A phenylalanine stands out on the helical face of this target, a stress-response A/B barrel domain-containing protein, with acidic residues and lysines nearby. The binder is an antibody Fv.

Target: MIRHTVLFKFKPDFPAADRAAWIQGLNRMEGNIPGLLSLTHGPDVLRQDRSFDYAIVADFNAVEDIDVYNFHPLHEPLKKYSFPNSEQIVAVDFTL

Starting design: VH: QITLKESGPTLVKPTQTLTLTCTVSGFSVTSSLIHWIRQPPGKALEWLGVILILGSKYYNAAFMSRLTITKDNSKNQVVLTMNNMDPVDTATYYCARMRDWSYHFDYWGQGTLVTVSS VL: DIQMTQSPSSLSASVGDRVTITCKASQDIYYFLAWYQQKPGKAPKLLIYDADKRYTGVPDRFSGSGYGTDFTFTISSLQPEDIATYFCQQLRGGRATFGQGTKLEIK

Modelled complex:
Amino acid sequence: MIRHTVLFKFKPDFPAADRAAWIQGLNRMEGNIPGLLSLTHGPDVLRQDRSFDYAIVADFNAVEDIDVYNFHPLHEPLKKYSFPNSEQIVAVDFTL
Amino acid sequence: QITLKESGPTLVKPTQTLTLTCTVSGFSVTSSLIHWIRQPPGKALEWLGVILILGSKYYNAAFMSRLTITKDNSKNQVVLTMNNMDPVDTATYYCARMRDWSYHFDYWGQGTLVTVSS
Amino acid sequence: DIQMTQSPSSLSASVGDRVTITCKASQDIYYFLAWYQQKPGKAPKLLIYDADKRYTGVPDRFSGSGYGTDFTFTISSLQPEDIATYFCQQLRGGRATFGQGTKLEIK
């Protein structure tokens, strides 16, 4: 079992409507992608200098399911919101 | 310095099996995806397939019955095997790198011309 | 399969001219489009990625635009060294298809 953790630092001008559409898309993925066991996401609550803005934590049955997830039709279109509107995106994938 | 190099036979007879090896340097096949692409003389590029990090394989449907892509992480190599070669398969064969979940090929091998003739 | 229809198939222009090449995708590919330059006997060279971003070291006379199905590649002021064939490429779902290419010549 693999935990896929992604942290986002958003650009200041990320439109609120686009961010809402992105979040709706994240919610549509849970239960609908082969090998995706769980998906949790939310904004940072401490807002410290070292804090990023938003996290996605997804658990997969195996590491190969992450590649399927990355190219999945429910996931791929969401990159149009997050990639151009993020200052930084970082990730770690680790075994549970 | 990042390089990709295709190696294997340049002449193959009809019905024979082609095996090409892509050897990469300056990065690991465990962190980037290597695609196989070919170009028949004077024609457009044709995508053949890719092997993903854990060994899942995506193939062009037109070739999937005779195409196998494998990789050897310890040798930093990706291998293309294509069965039952035909003269229409004459082309320059390239391997190309796709970083992470990008949507482009930033580095290409120089290509190798494979001629299929009796 | 996602088809990429590129036009024109060939183009002749003078040094200093603005050159425009188009690609049309048969399905929505969002911004997952790249443009390549290929000179005879050489591998393709990446110019534009993500529809509108210049790859490192690419001169700023090269640009791209578009989203969804309709994409445009522009050379703002043609130079003699720009003689080549240019291809678009989509990679949606990790599966690539290429335009037929545009052969660019200087008249």

Numbering is sequential along each chain; H: and L: mark the antibody's heavy and light chains, and target residues have no prefix. The phenylalanine is F71, initially surrounded by H:L33, H:L52, H:Y58, H:M98 and H:W101, while the light chain covers the stretch from E76 to K80. All structures and binding effects here come from computation, not measurement.

In terms of predicted binding, L:G94->S makes the antibody far inferior to the starting design. This CDR-L3 glycine only grazes F71 and E76, yet the serine variant cannot be placed reliably on the target. Perhaps there is no room for a side chain, or the loop needs glycine's backbone freedom.

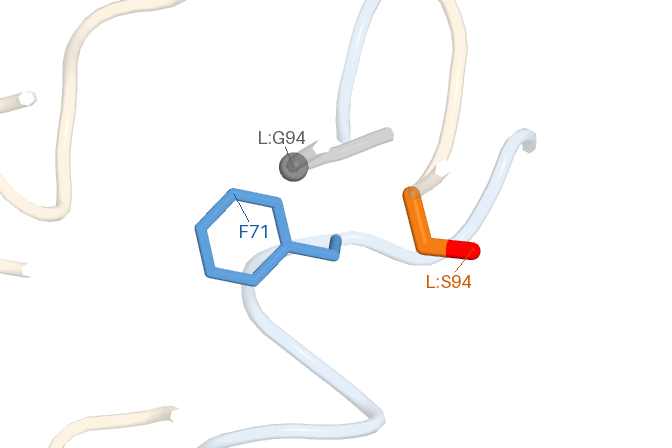
L:G94->S beside F71, with the old residue in gray, the new one in orange and the target in blue. Only one of the repeated predictions is pictured each time, with dashes for its possible hydrogen bonds; the text counts only contacts that most of the models share.

Consider H:S56->Y, which is predicted to leave binding about where it was. The CDR-H2 serine just brushes E64, whereas tyrosine lies against D67 and V68. The added contact brings no evident benefit, so serine stays.

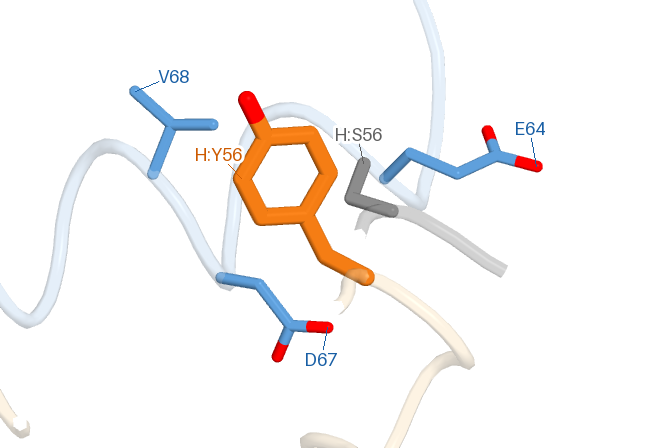
H:S56->Y with target residues E64, D67 and V68.

With H:W101->N, the binder is expected to bind more tightly, and this variant becomes the current lead. In CDR-H3, tryptophan rests on N70 and F71; asparagine instead hydrogen-bonds to K79 and touches F83. A small amide plausibly suits the lysine's neighborhood better than a bulky ring.

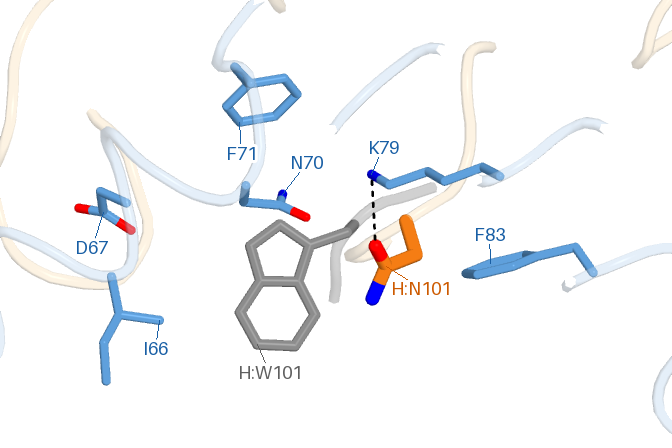
H:W101->N among target residues including N70, F71, K79 and F83.

Here's my read on H:L52->N: a large predicted loss in affinity. The CDR-H2 leucine sits against D67 and F71, and with asparagine no dependable bound arrangement emerges. The two are similar in size, so I suspect the loss of a nonpolar surface fitted to the F71 ring.

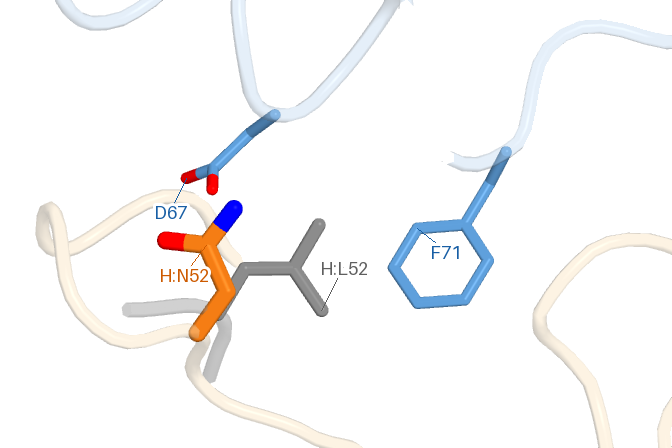
H:L52->N near D67 and F71, with the variant laid onto the earlier design's pose.

Relative to the current lead, H:N101->E is predicted to bind worse. Glutamate turns the hydrogen bond with K79 into a salt bridge, but gives up F83. Elsewhere, H:L33 leaves F71 and L:Y67 picks up K80. The charge pair may not repay the lost packing and the cost of stripping water from a carboxylate.

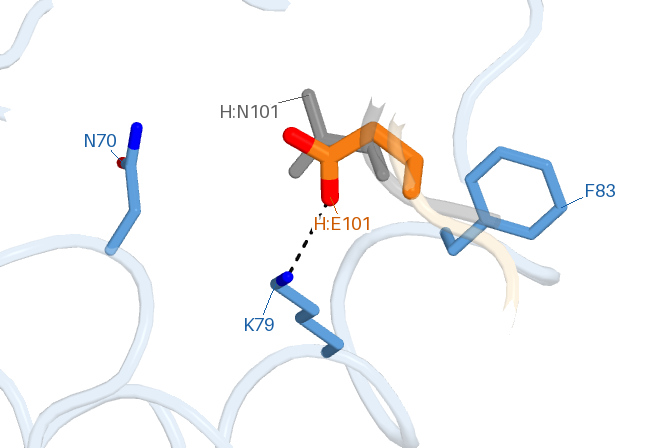
H:N101->E with target residues N70, K79 and F83.

As modelled, L:G94->F makes the binder far inferior to the current lead. Glycine's light touch on F71 and E76 gives way to a complex with no trustworthy geometry. Since a small polar residue and a large aromatic one both fare badly, glycine itself seems to matter.

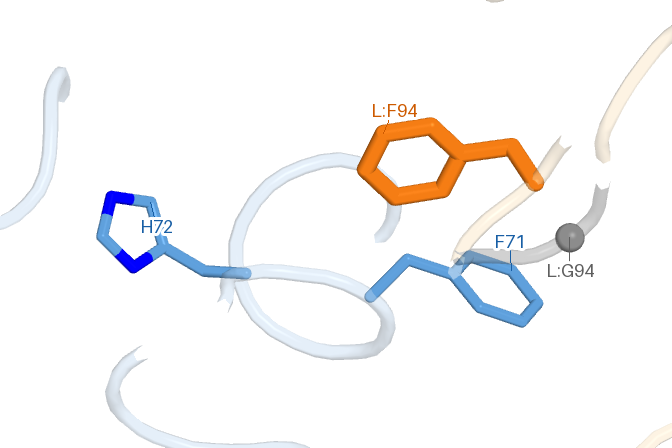
L:G94->F near F71 and H72 of the target, with the variant superposed on the earlier design's pose.

Take H:S56->V, which improves predicted binding and is carried forward. In the current lead, serine already contacts D67 and bonds to it through the backbone. Valine keeps both interactions and adds packing against E64 and V68. Tyrosine also reaches V68, without benefit in the starting background, so valine's compact, branched shape may be what helps.

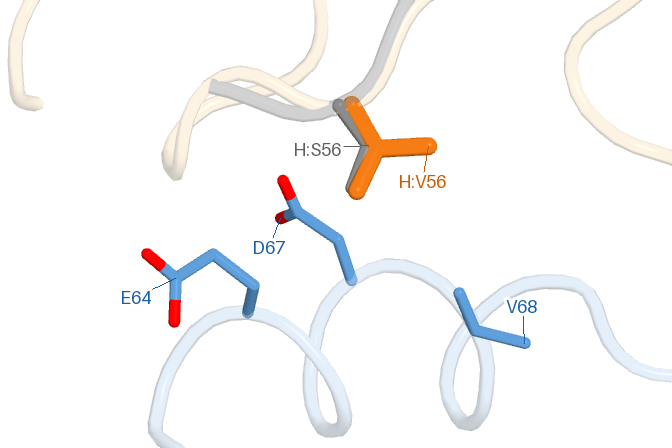
H:S56->V alongside E64, D67 and V68.

With L:F32->W, the antibody is expected to hold the target more tightly, giving a new lead. The CDR-L1 phenylalanine leans on E76; tryptophan spans both E76 and K79, although H:Y103 loses its packing against F71 and K79. The broader ring probably covers more of the aliphatic stems of the two charged residues.

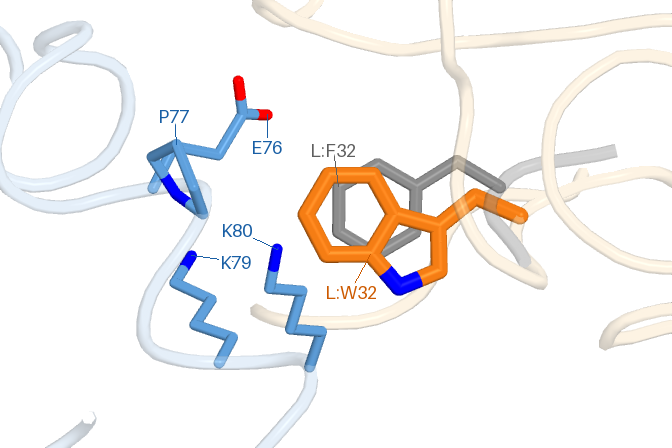
L:F32->W with target residues E76, P77, K79 and K80.

For L:W32->R, I read the prediction as a steep drop in affinity. With the ring that covered E76 and K79 gone, the antibody finds no convincing position. Arginine could in principle pair with E76, but it lacks the broad aromatic face and would bring positive charge near K79 and K80.

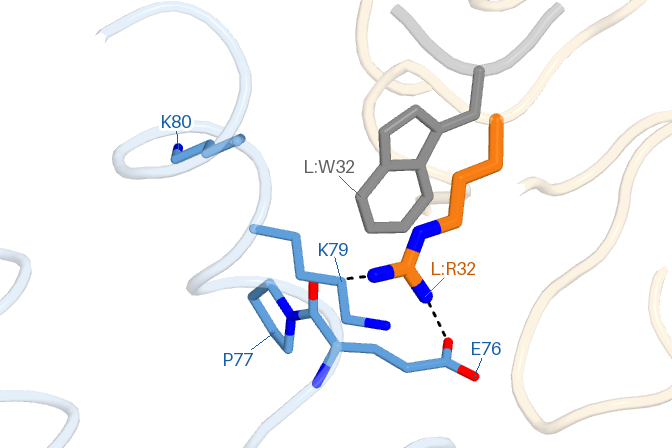
L:W32->R shown with E76, P77, K79 and K80.

Against the current lead, H:L52->Y is computed to bind far worse. Tyrosine still meets D67 and F71, but H:L33 and H:Y58 both lose F71, and L:Y31 loses its packing against K80. The larger ring likely crowds the cluster around F71 and shifts the interface.

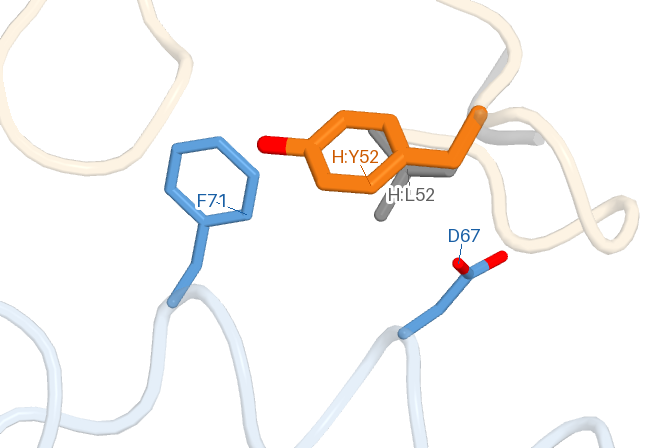
H:L52->Y beside D67 and F71.

In predicted binding, H:G55->A puts the variant on par with the current lead. Either residue hydrogen-bonds to D67 through its backbone, so the extra methyl appears tolerated but idle. Glycine is retained.

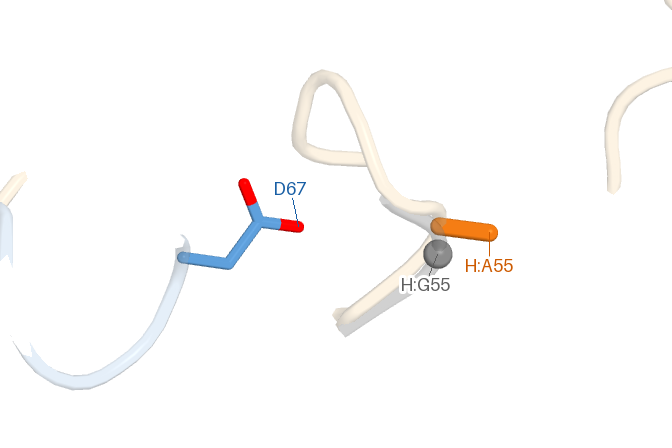
H:G55->A next to D67.

Consider H:L54->N, which leaves modelled binding essentially unchanged. Leucine contacts V63, I66 and D67. Asparagine drops I66, keeps the backbone bond to D67, and adds hydrogen bonds to D67 and the V63 backbone, while H:V56 gains contact with E64. Polar gains may simply offset lost packing, and leucine stays.

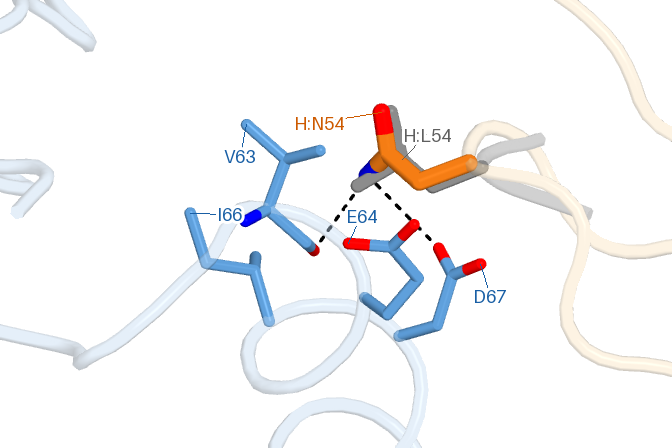
H:L54->N with target residues V63, E64, I66 and D67.

With H:I53->P, the binder is expected to bind about as tightly as the current lead. Both residues merely skim D67, which may explain the indifference. A hydrogen bond appears between H:D100 and N70 without apparent advantage, and the mutation is not kept.

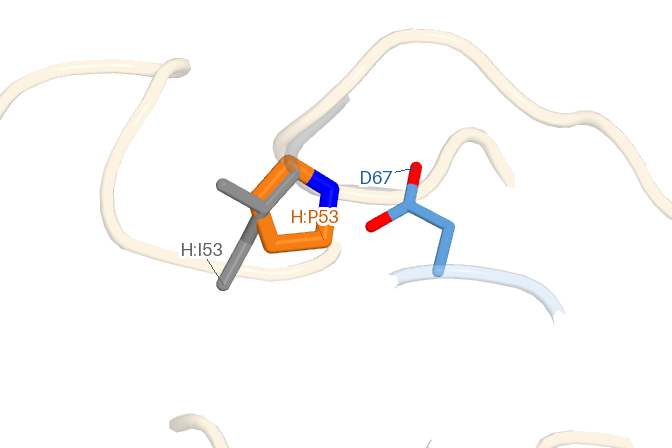
H:I53->P near D67.

My read on H:L54->R is no real difference in predicted affinity. Arginine preserves leucine's contacts with V63, I66 and D67, including the backbone bond, and adds a salt bridge to D67; H:V56 again reaches E64. Competition from water may make that bridge worth little, and the lead is unchanged.

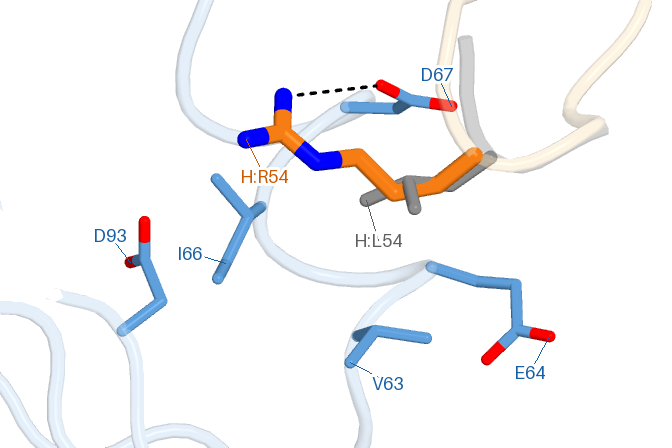
H:L54->R among target residues including V63, E64, I66 and D67.

Relative to the current lead, L:W32->Q is predicted to bind far worse. Glutamine touches and hydrogen-bonds to E76 but no longer covers K79. H:Y103 loses its bond to E76, H:Y58 leaves F71, and L:Y30 leaves K80. New contacts from H:V56 to E64 and from L:Y31 to the E76 backbone apparently cannot replace what the aromatic ring supports.

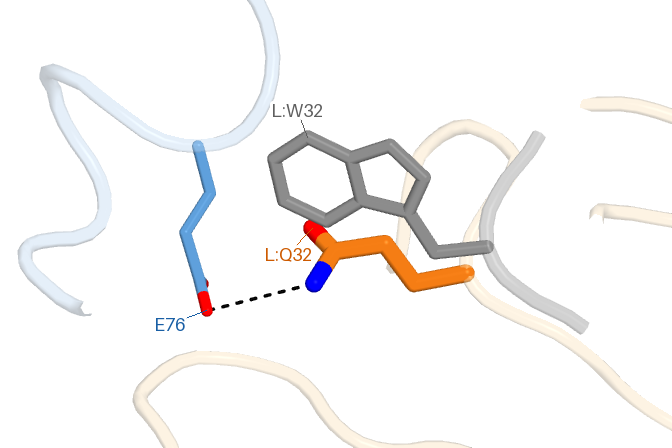
L:W32->Q beside E76, with the old binder laid onto the new pose.

The best design overall combines H:S56->V/H:W101->N/L:F32->W. It is predicted to bind far better than the start, and its interface is modelled with confidence.

Final design: VH: QITLKESGPTLVKPTQTLTLTCTVSGFSVTSSLIHWIRQPPGKALEWLGVILILGVKYYNAAFMSRLTITKDNSKNQVVLTMNNMDPVDTATYYCARMRDNSYHFDYWGQGTLVTVSS VL: DIQMTQSPSSLSASVGDRVTITCKASQDIYYWLAWYQQKPGKAPKLLIYDADKRYTGVPDRFSGSGYGTDFTFTISSLQPEDIATYFCQQLRGGRATFGQGTKLEIK

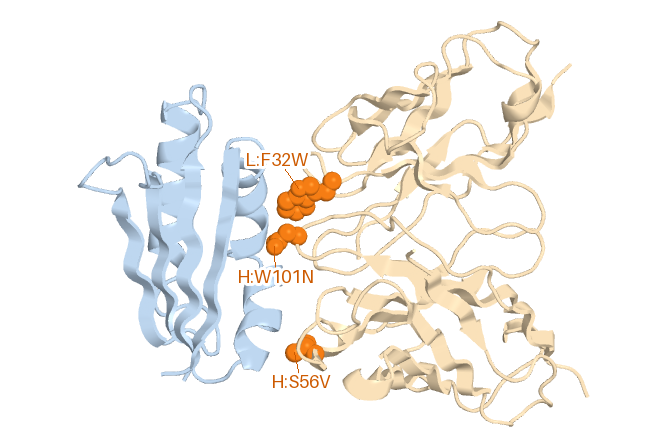
The whole final complex, with the target in pale blue, the binder in pale orange and the side chains that differ from the start as orange spheres.

The predictions favor a snug nonpolar cluster around F71, built from H:L33, H:L52, H:Y58 and H:M98, with leucine strongly preferred to asparagine or tyrosine at H:52. Around E76 and K79, they favor a broad aromatic ring at L:32 and a neutral amide at H:101. H:Y103 and the L:G93 backbone hydrogen-bond to E76, while L:Y30 and L:Y31 cover P77, K80 and P84.

D67 is held by the backbone of H:54 through H:56, which may be why this part of CDR-H2 accepts varied side chains; of those tried there, only valine at H:56 brings a predicted gain. The models argue against replacing glycine at L:94, removing the ring at L:32, or adding charge just to make a salt bridge, which gains nothing at H:54 and accompanies a predicted loss at H:101.